# Single substitutions in a minibinder against a macro domain-containing protein

Target, a macro domain-containing protein: MKIEYVKGDATAPTGDGQKIIVHVCNDLGKWGKGFVLAISRRWKTPEKAYRAAYAGASQALALGDVQFVAVDGSITVANMIGQHGIRRQNSKTAPPIRYPAIRQGLQTIADYALAHQASIHMPRIGCGLAGGKWEEIEALINETLLATGVSVVVYDY

Starting binder, 83 residues: SLDESLVIRVGPGIGVFIEKEKPKVDPKHQKSMLEWIYEKIKKRLEESKDLSEEEREELEEDLKIIEEFLKKIEEEEKKEAKQ

This is the structural model for those sequences.
């Protein structure tokens, strides 16, 4: 089993059955740049659920947590907390990405997807503002999602 | 359709909370999600040896919230069946 790479919009996943859209969120409750805006143009509930956790509706989402938000009968958005903070202008600190948190979140998503016979759909997560390298993310996808037997589609817009 | 939904989270902070937003979500899809996390919370309660009393109480309350929502979904299914 291998990752399927396609040209398309990860917020409009293709294929039959249950589909999970996976993306990386920060641990600050900030939802303002990148793929999250494409999600919010389609459905408001993933952003609202994410912000609510940081507004005191529950314990704040921590690195490694995954929030599952159903947006219609066949699509669920997985808000995976995989970056610590956001990259500041002129920052000399380590990039925001946290690979161990992403490994934990992807395994959680794999377990959920297996139980629901769902396919995984994502952009090249973790590589933009989070500062990750796709080769590292691809390895994590192989070790979690593919190792569990869950199909994965990566969308290049 | 239900007036509320539950958002589920899994990981170090496993649990649920009430979302007041009213998306058009298939009740069967939400039911499946809730049944899945219900079992994971039960497992955490049965198998974890490091839970504080406070953490245990929070997870038990989450189970009650899930049970109440599942009941509401079943009631909606009964109303649809009578129509």
């Amino acid at each position: 089993m291998k990752i399927e790479y396609v040209k398309g919009d990860a917020t409009a996943p293709t294929g039959d059955g249950q589909k999970i859209i996976v993306h990386v969120c920060n641990d600050l409750g900030k939802w303002g740049k990148g793929f999250v805006l494409a999600i919010s143009r389609r459905w408001k509930t993933p952003e609202k659920a994410y912000r609510a956790a940081y507004a005191g509706a529950s314990q704040a989402l921590a690195l490694g947590d995954v929030q599952f938000v159903a947006v219609d009968g066949s699509i669920t958005v997985a808000n995976m907390i995989g970056q610590h903070g956001i990259r500041r202008q002129n920052s000399k600190t380590a990039p925001p990405i946290r690979y161990p948190a992403i490994r934990q979140g992807l395994q959680t998503i794999a377990d959920y997807a297996l139980a629901h016979q769902a396919s995984i759909h994502m952009p090249r997560i973790g590589c933009g503002l989070a500062g990750g390298k796709w080769e590292e993310i691809e390895a994590l996808i192989n070790e979690t999602l593919l190792a569990t037997g869950v199909s994965v589609v990566v969308y290049d817009y | 359709s239900l007036d509320e939904s539950l958002v589920i989270r899994v990981g170090p902070g496993i649990g649920v909370f009430i979302e007041k937003e009213k998306p058009k979500v298939d009740p069967k899809h939400q039911k499946s999600m809730l049944e899945w996390i219900y079992e994971k919370i039960k497992k955490r309660l049965e198998e974890s040896k490091d839970l504080s009393e406070e953490e245990r109480e929070e997870l038990e309350e989450d189970l009650k919230i899930i049970e109440e929502f599942l009941k509401k979904i079943e009631e909606e299914e009964k109303k649809e069946a009578k129509q």

The binder's first strand pairs with the target strand carrying V66 and F68. Its second strand lies against target A49, A52 and the loop at A57 and S58, while its first helix meets target F68, A70, Y112 and H116. All structures and binding effects here are computed rather than measured, and may be mistaken. Each round compares a variant with the incumbent, the best design up to that point.

## 1. Loop position 24

The first substitution is K to V at position 24, where the binder's lysine only grazes target V71 and D72. The variant ranks worse. V24 finds no lasting partner, and although binder D26 reaches target G73, binder V25 leaves target A70 and binder P12 leaves target Q104. The cost may come from a rearranged loop.

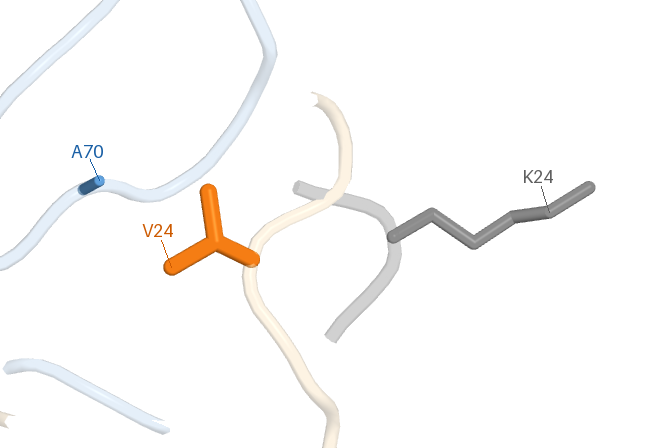
K to V at position 24 near target A70, with the old binder overlaid on the new pose, the old side chain gray, the new one orange and target residues blue. Dashes in these pictures mark polar contacts in a single prediction; the discussion ignores those that don't recur across predictions.

## 2. Loop position 12

Binder P12 rests against target D65 and Q104. With P to A at position 12, predicted binding is much weaker. A12 makes a backbone hydrogen bond to target D65, but binder G13 loses its own, and binder R9 loses its bond to target S58. The rigid proline ring probably holds this loop in shape.

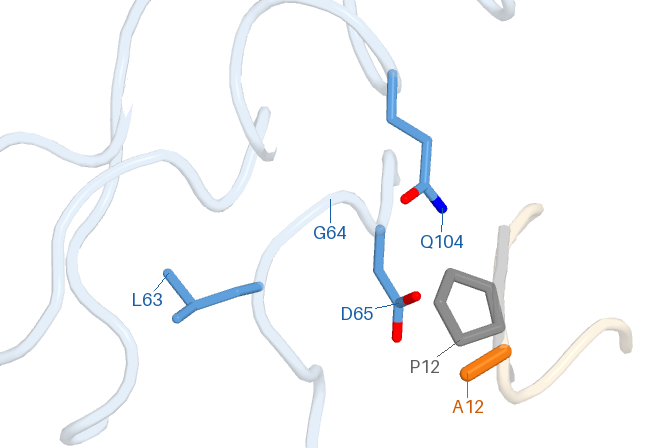
P to A at position 12, with target L63, G64, D65 and Q104.

## 3. Strand position 9

This round makes R to K at position 9. The arginine forms a salt bridge with target D65, hydrogen-bonds to S58 and the backbone of Q59 and A60, and lies against Q59 and L61. The modelled interface deteriorates. K9 retains only the backbone bond to target Q59 and the contact with L61, so positive charge alone seems unable to replace arginine's broad guanidinium group.

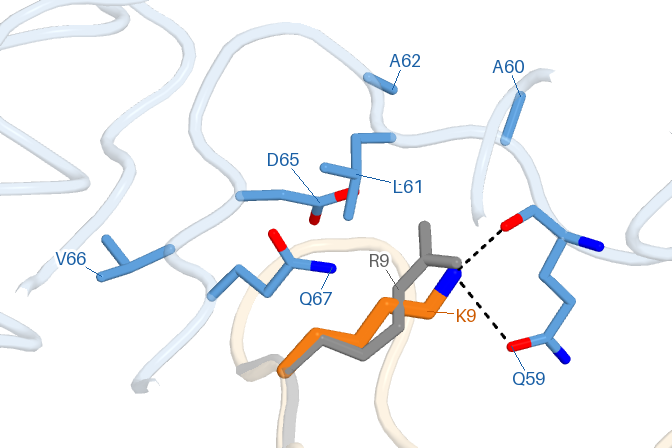
R to K at position 9, with target Q59, A60, L61 and D65.

## 4. Loop position 13

Next comes G to A at position 13, where the binder's backbone hydrogen-bonds to target D65. The result is a far poorer predicted binder. A13 keeps that bond and touches target Q59, while binder R9 loses its bond to target S58. The loop may need a backbone conformation that glycine adopts most easily.

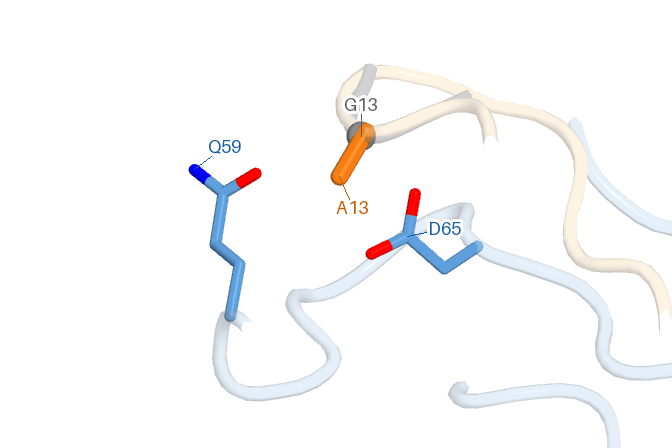
G to A at position 13, with target Q59 and D65.

## 5. Strand position 7

Binder V7 sits against target A49 and Q67. The substitution V to R at position 7 is predicted to weaken binding. R7 reaches the backbone of target A52 and touches A53, and the pose shifts. Binder G13 and G15 now pair with target V66, while binder I8 loses both its backbone bond and its packing with target F68. The long, charged side chain apparently does not fit valine's place.

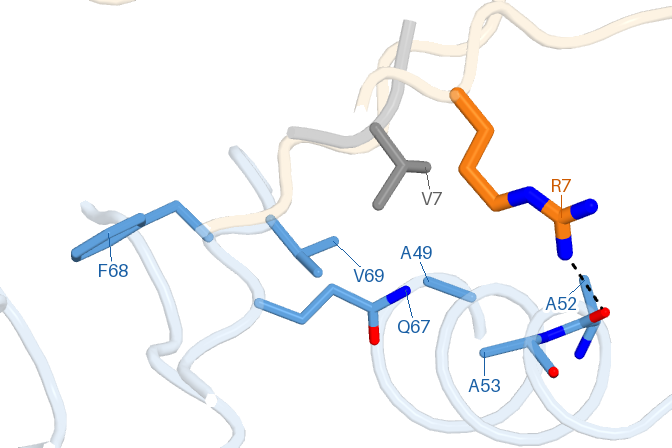
V to R at position 7, with target A49, A52, A53, Q67 and F68.

## 6. Strand position 9

The substitution R to M at position 9 replaces the arginine bonded to target S58, Q59, A60 and D65. It ranks far worse. M9 contacts only target L61, suggesting that this flexible nonpolar chain offers too little packing to repay the lost polar bonds.

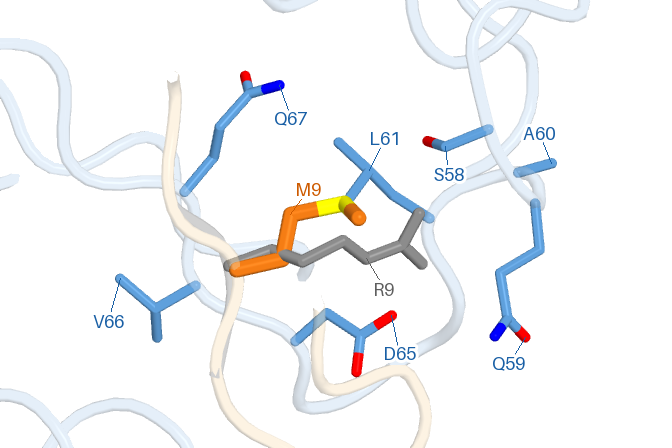
R to M at position 9, with target S58, Q59, L61 and D65.

## 7. Helix position 36

Binder W36 lies against D111, Y112 and H116 of a target helix. After W to V at position 36, the modelled interface deteriorates sharply. The binder can no longer be placed reliably, so its new contacts are unknown. Valine is probably too small to cover the surface that the indole ring spans.

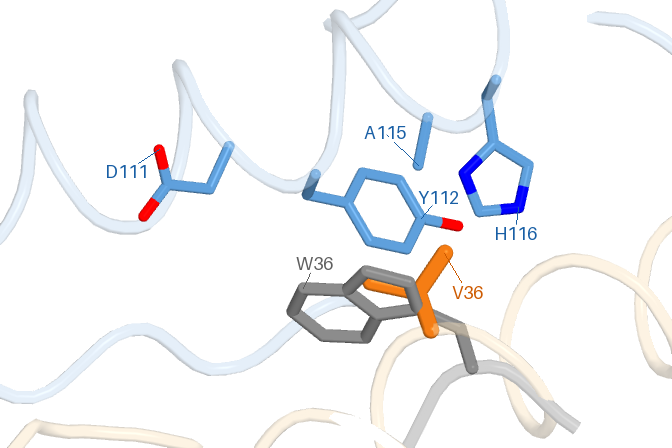
W to V at position 36, with target D111, Y112, A115 and H116.

## 8. Strand position 9

With R to I at position 9, a branched hydrocarbon replaces the arginine that links target D65 to the S58–L61 loop. Predicted binding is weaker. I9 touches target L61 and D65 without any hydrogen bond or salt bridge, and this packing seems to compensate only in part.

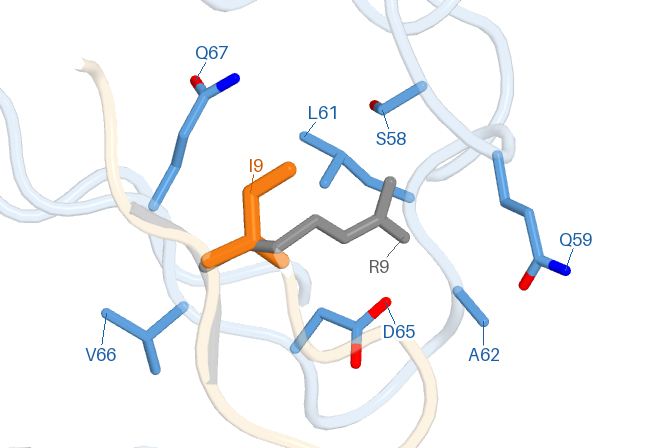
R to I at position 9, with target S58, Q59, L61 and D65.

## 9. Strand position 8

Binder I8 meets target F68 through both a backbone hydrogen bond and its side chain. The variant with I to V at position 8 ranks about the same, and the incumbent stays. V8 preserves both interactions, and binder W36 also reaches target F68. Either β-branched residue appears to suit this strand.

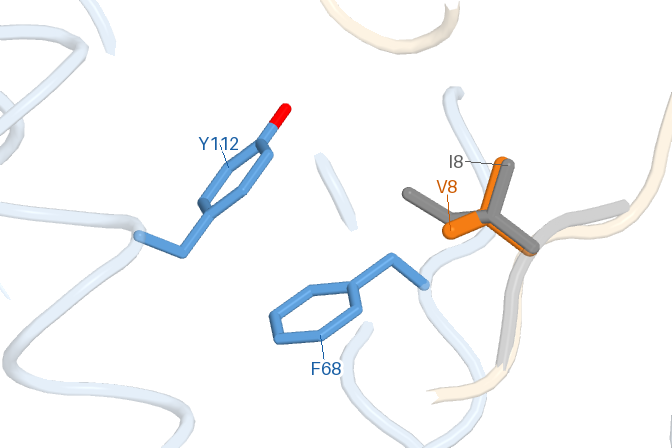
I to V at position 8, with target F68 and Y112.

## 10. Loop position 13

Here G to R at position 13 adds a long side chain where the binder's backbone bonds to target D65. The variant is a poorer predicted binder. R13 keeps that bond and both touches and hydrogen-bonds to target Q59, but binder R9 again loses target S58. The added bond may offset some of the cost of losing glycine, which would explain a smaller penalty than alanine's.

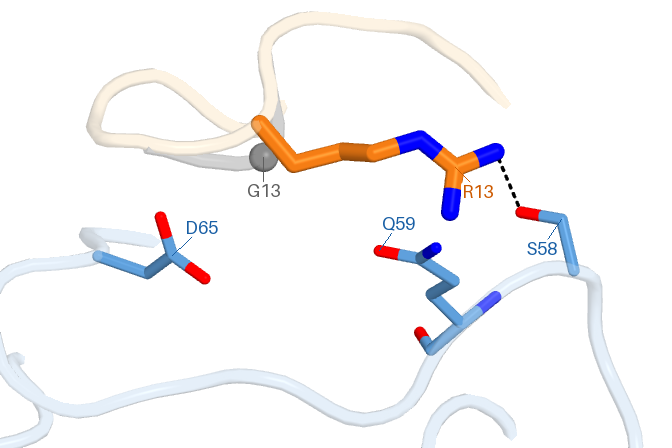
G to R at position 13, with target S58, Q59 and D65.

## 11. Helix position 33

Binder M33 nestles among target F68, A70 and Y112. The substitution M to F at position 33 is predicted to weaken binding greatly. No dependable pose emerges, so the cause is uncertain. A rigid ring may be unable to follow a hydrophobic surface that flexible methionine fits.

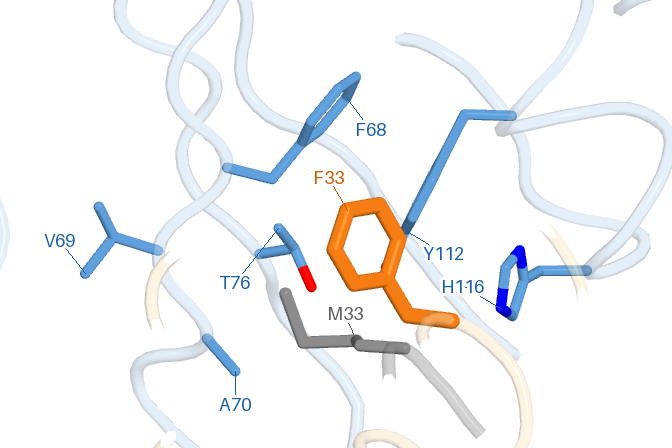
M to F at position 33, with target F68, A70, Y112 and H116.

## 12. Strand position 7

The substitution V to A at position 7 trims the side chain that meets target A49 and Q67. Predicted binding is much weaker. A7 only brushes target A49, F68 and V69, binder F17 loses target A52, and binder R9 loses target S58. Taken with round 5, this suggests a space that needs filling by a compact nonpolar group.

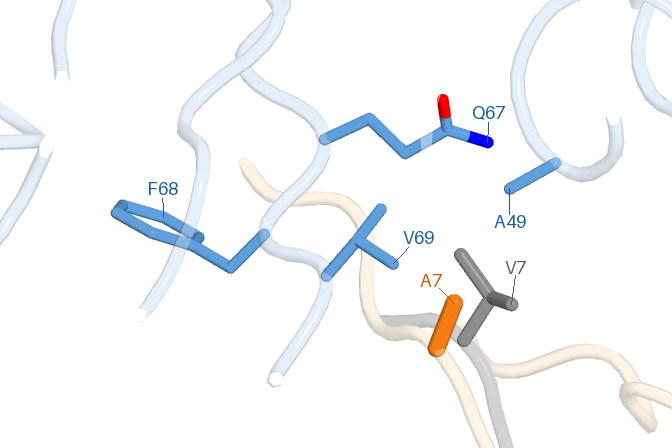
V to A at position 7, with target A49, Q67, F68 and V69.

## 13. Loop position 22

Binder K22 has no persistent contact with the target. With K to S at position 22, the modelled interface improves, and this variant becomes the incumbent. S22 lightly touches target T45 and K48, and the backbone of binder K20 gains a hydrogen bond to target K48. The salt bridge from binder E21 to target K48 disappears, as does the bond from binder R9 to target S58. Removing a positive charge near the target's lysine may help, as may a resettled loop.

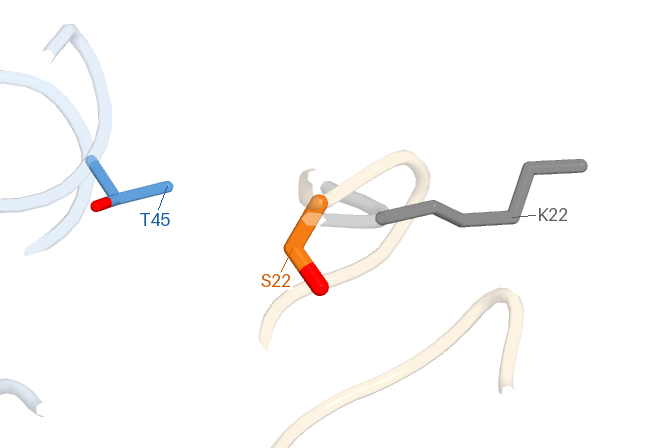
K to S at position 22, with target T45.

## 14. Loop position 21

In the incumbent, now carrying S22, binder E21 makes a backbone hydrogen bond to target K48. The substitution E to I at position 21 ranks worse. I21 lies against target T45 and A49, but binder V10, G13 and F17 lose interactions with target F68, D65 and A49, respectively. The new packing seems to displace the neighbouring strands.

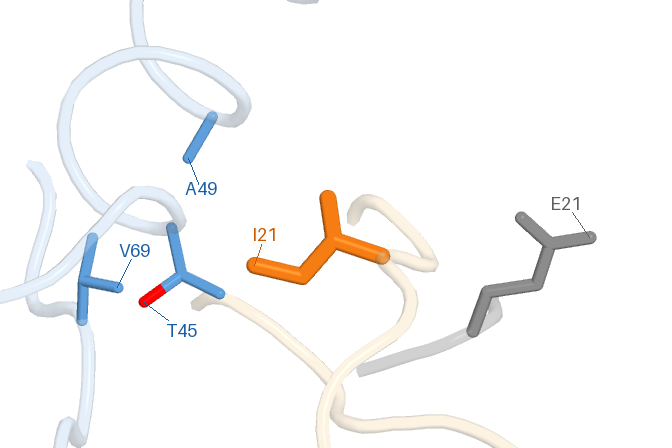
E to I at position 21 near target T45, A49 and V69, with the old binder overlaid on the new pose.

## 15. Loop position 13

This round makes G to Y at position 13, the glycine whose backbone bonds to target D65. The modelled interface deteriorates markedly. Y13 contacts target Q59 and A62 but drops the D65 bond, while binder P23 loses target T45 and binder M33 loses target Y112. Small, charged and aromatic replacements all fall short, consistent with a need for glycine's backbone freedom.

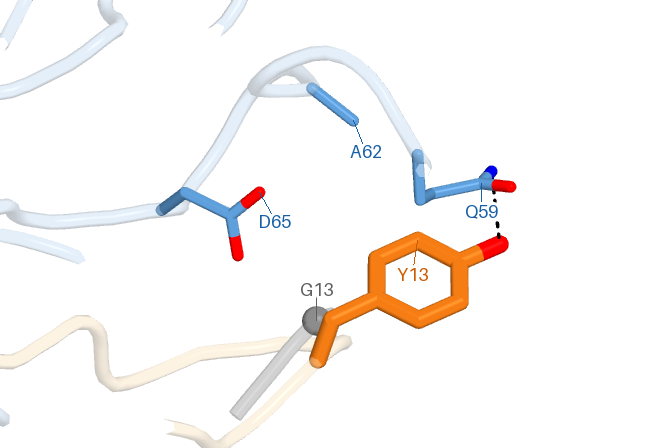
G to Y at position 13, with target Q59, A62 and D65.

## 16. Strand position 9

The incumbent's R9 still has its salt bridge to target D65, its bonds to the Q59 and A60 backbone, and its packing with Q59 and L61. The substitution R to F at position 9 is predicted to strengthen binding and is carried forward alongside S22. F9 lies against target Q59, L61 and Q67. Binder F17 gains target A57, while binder V10 loses target F68.

A broad, flat group, shared by arginine and phenylalanine but absent from lysine, methionine and isoleucine, may be what this surface favors. The comparison is imperfect, because only phenylalanine is tested with S22, where arginine has already lost its bond to target S58.

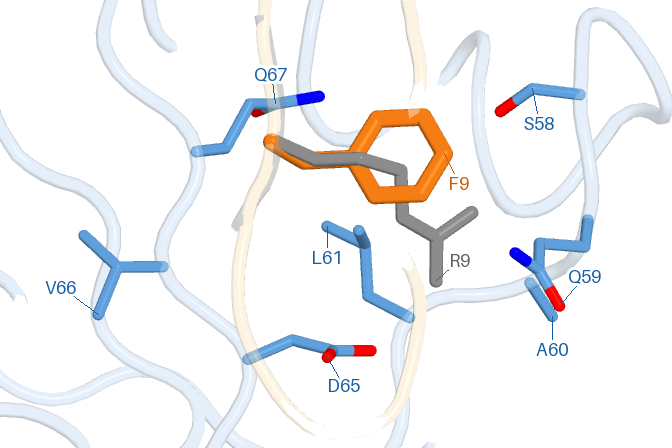
R to F at position 9, with target Q59, L61, D65 and Q67.

## 17. Helix position 29

Binder H29 hydrogen-bonds to target Q18, T76 and the backbone of D72 and G73, and rests against A70 and G73. With H to N at position 29, the design ranks far worse. Its placement on the target becomes uncertain. Asparagine can also form hydrogen bonds, but probably lacks the reach and ring geometry to serve these partners.

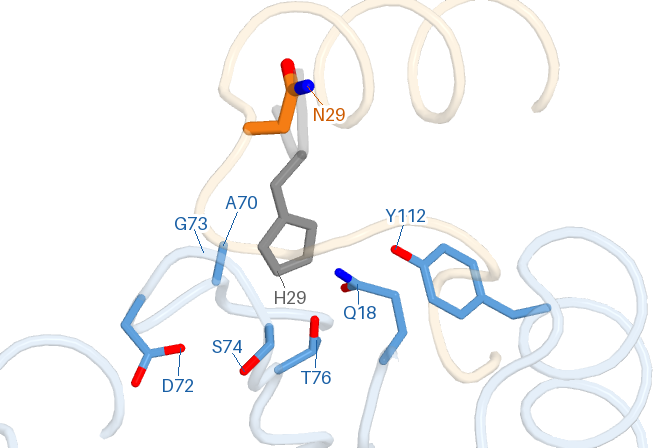
H to N at position 29 near target Q18, A70, D72, G73 and T76, with the variant overlaid on the earlier pose.

## 18. Helix position 36

The substitution W to R at position 36 replaces the ring that now lies against target Y112 and H116. The variant is a much poorer predicted binder, and its binding mode cannot be trusted. Since neither valine nor arginine serves here, a large aromatic face is the likely requirement, even with acidic target D111 nearby.

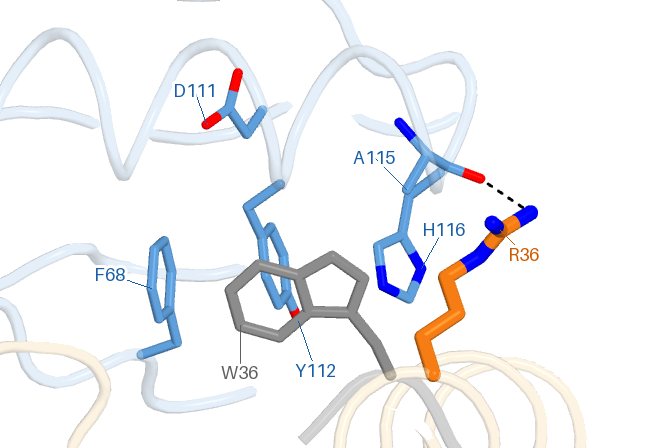
W to R at position 36, with target D111, Y112 and H116.

## 19. Strand position 19

Binder E19, in the second strand, rests against target K48. After E to Q at position 19, predicted binding is stronger, and the substitution is kept. Q19 lies against target T45 and A49 instead. A neutral amide may settle more easily than a carboxylate on this uncharged patch of helix.

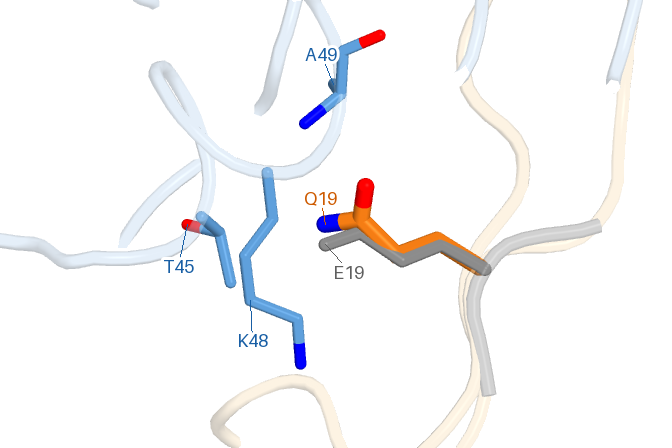
E to Q at position 19, with target T45, K48 and A49.

## The final design

The best design combines K to S at position 22, R to F at position 9 and E to Q at position 19. It ranks far better than the start, and its interface is predicted with confidence.

Final binder: SLDESLVIFVGPGIGVFIQKESPKVDPKHQKSMLEWIYEKIKKRLEESKDLSEEEREELEEDLKIIEEFLKKIEEEEKKEAKQ

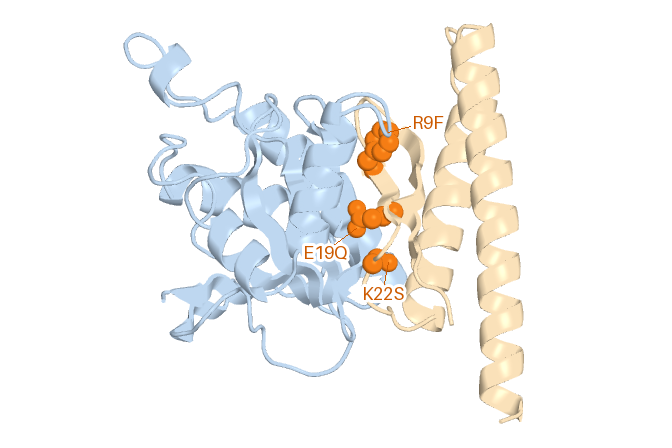
The final complex, with the target pale blue, the binder pale orange and the side chains that differ from the start as orange spheres.

## What the predictions favor

The predictions favor a binder strand whose positions 8 and 10 pair with the backbone of target F68 and V66. Position 7 suits compact, nonpolar valine, and position 8 accepts isoleucine or valine. Position 9 does best with a flat group, preferably phenylalanine, against target Q59, L61 and Q67. Binder P12 and G13 should follow, apparently shaping the loop beside target D65.

In the binder's helix, the predictions favor histidine at 29 for hydrogen bonds to target Q18 and T76, methionine at 33 against target F68, A70 and Y112, and tryptophan at 36 against target Y112 and H116. Every replacement tested at these positions leaves the pose in doubt.

Near target T45, K48 and A49, neutral polar residues at binder positions 19 and 22 are preferred. The models argue against β-branched hydrophobes at loop positions 21 and 24, alanine or arginine at 7, lysine or aliphatic side chains at 9, and adding a side chain at 13.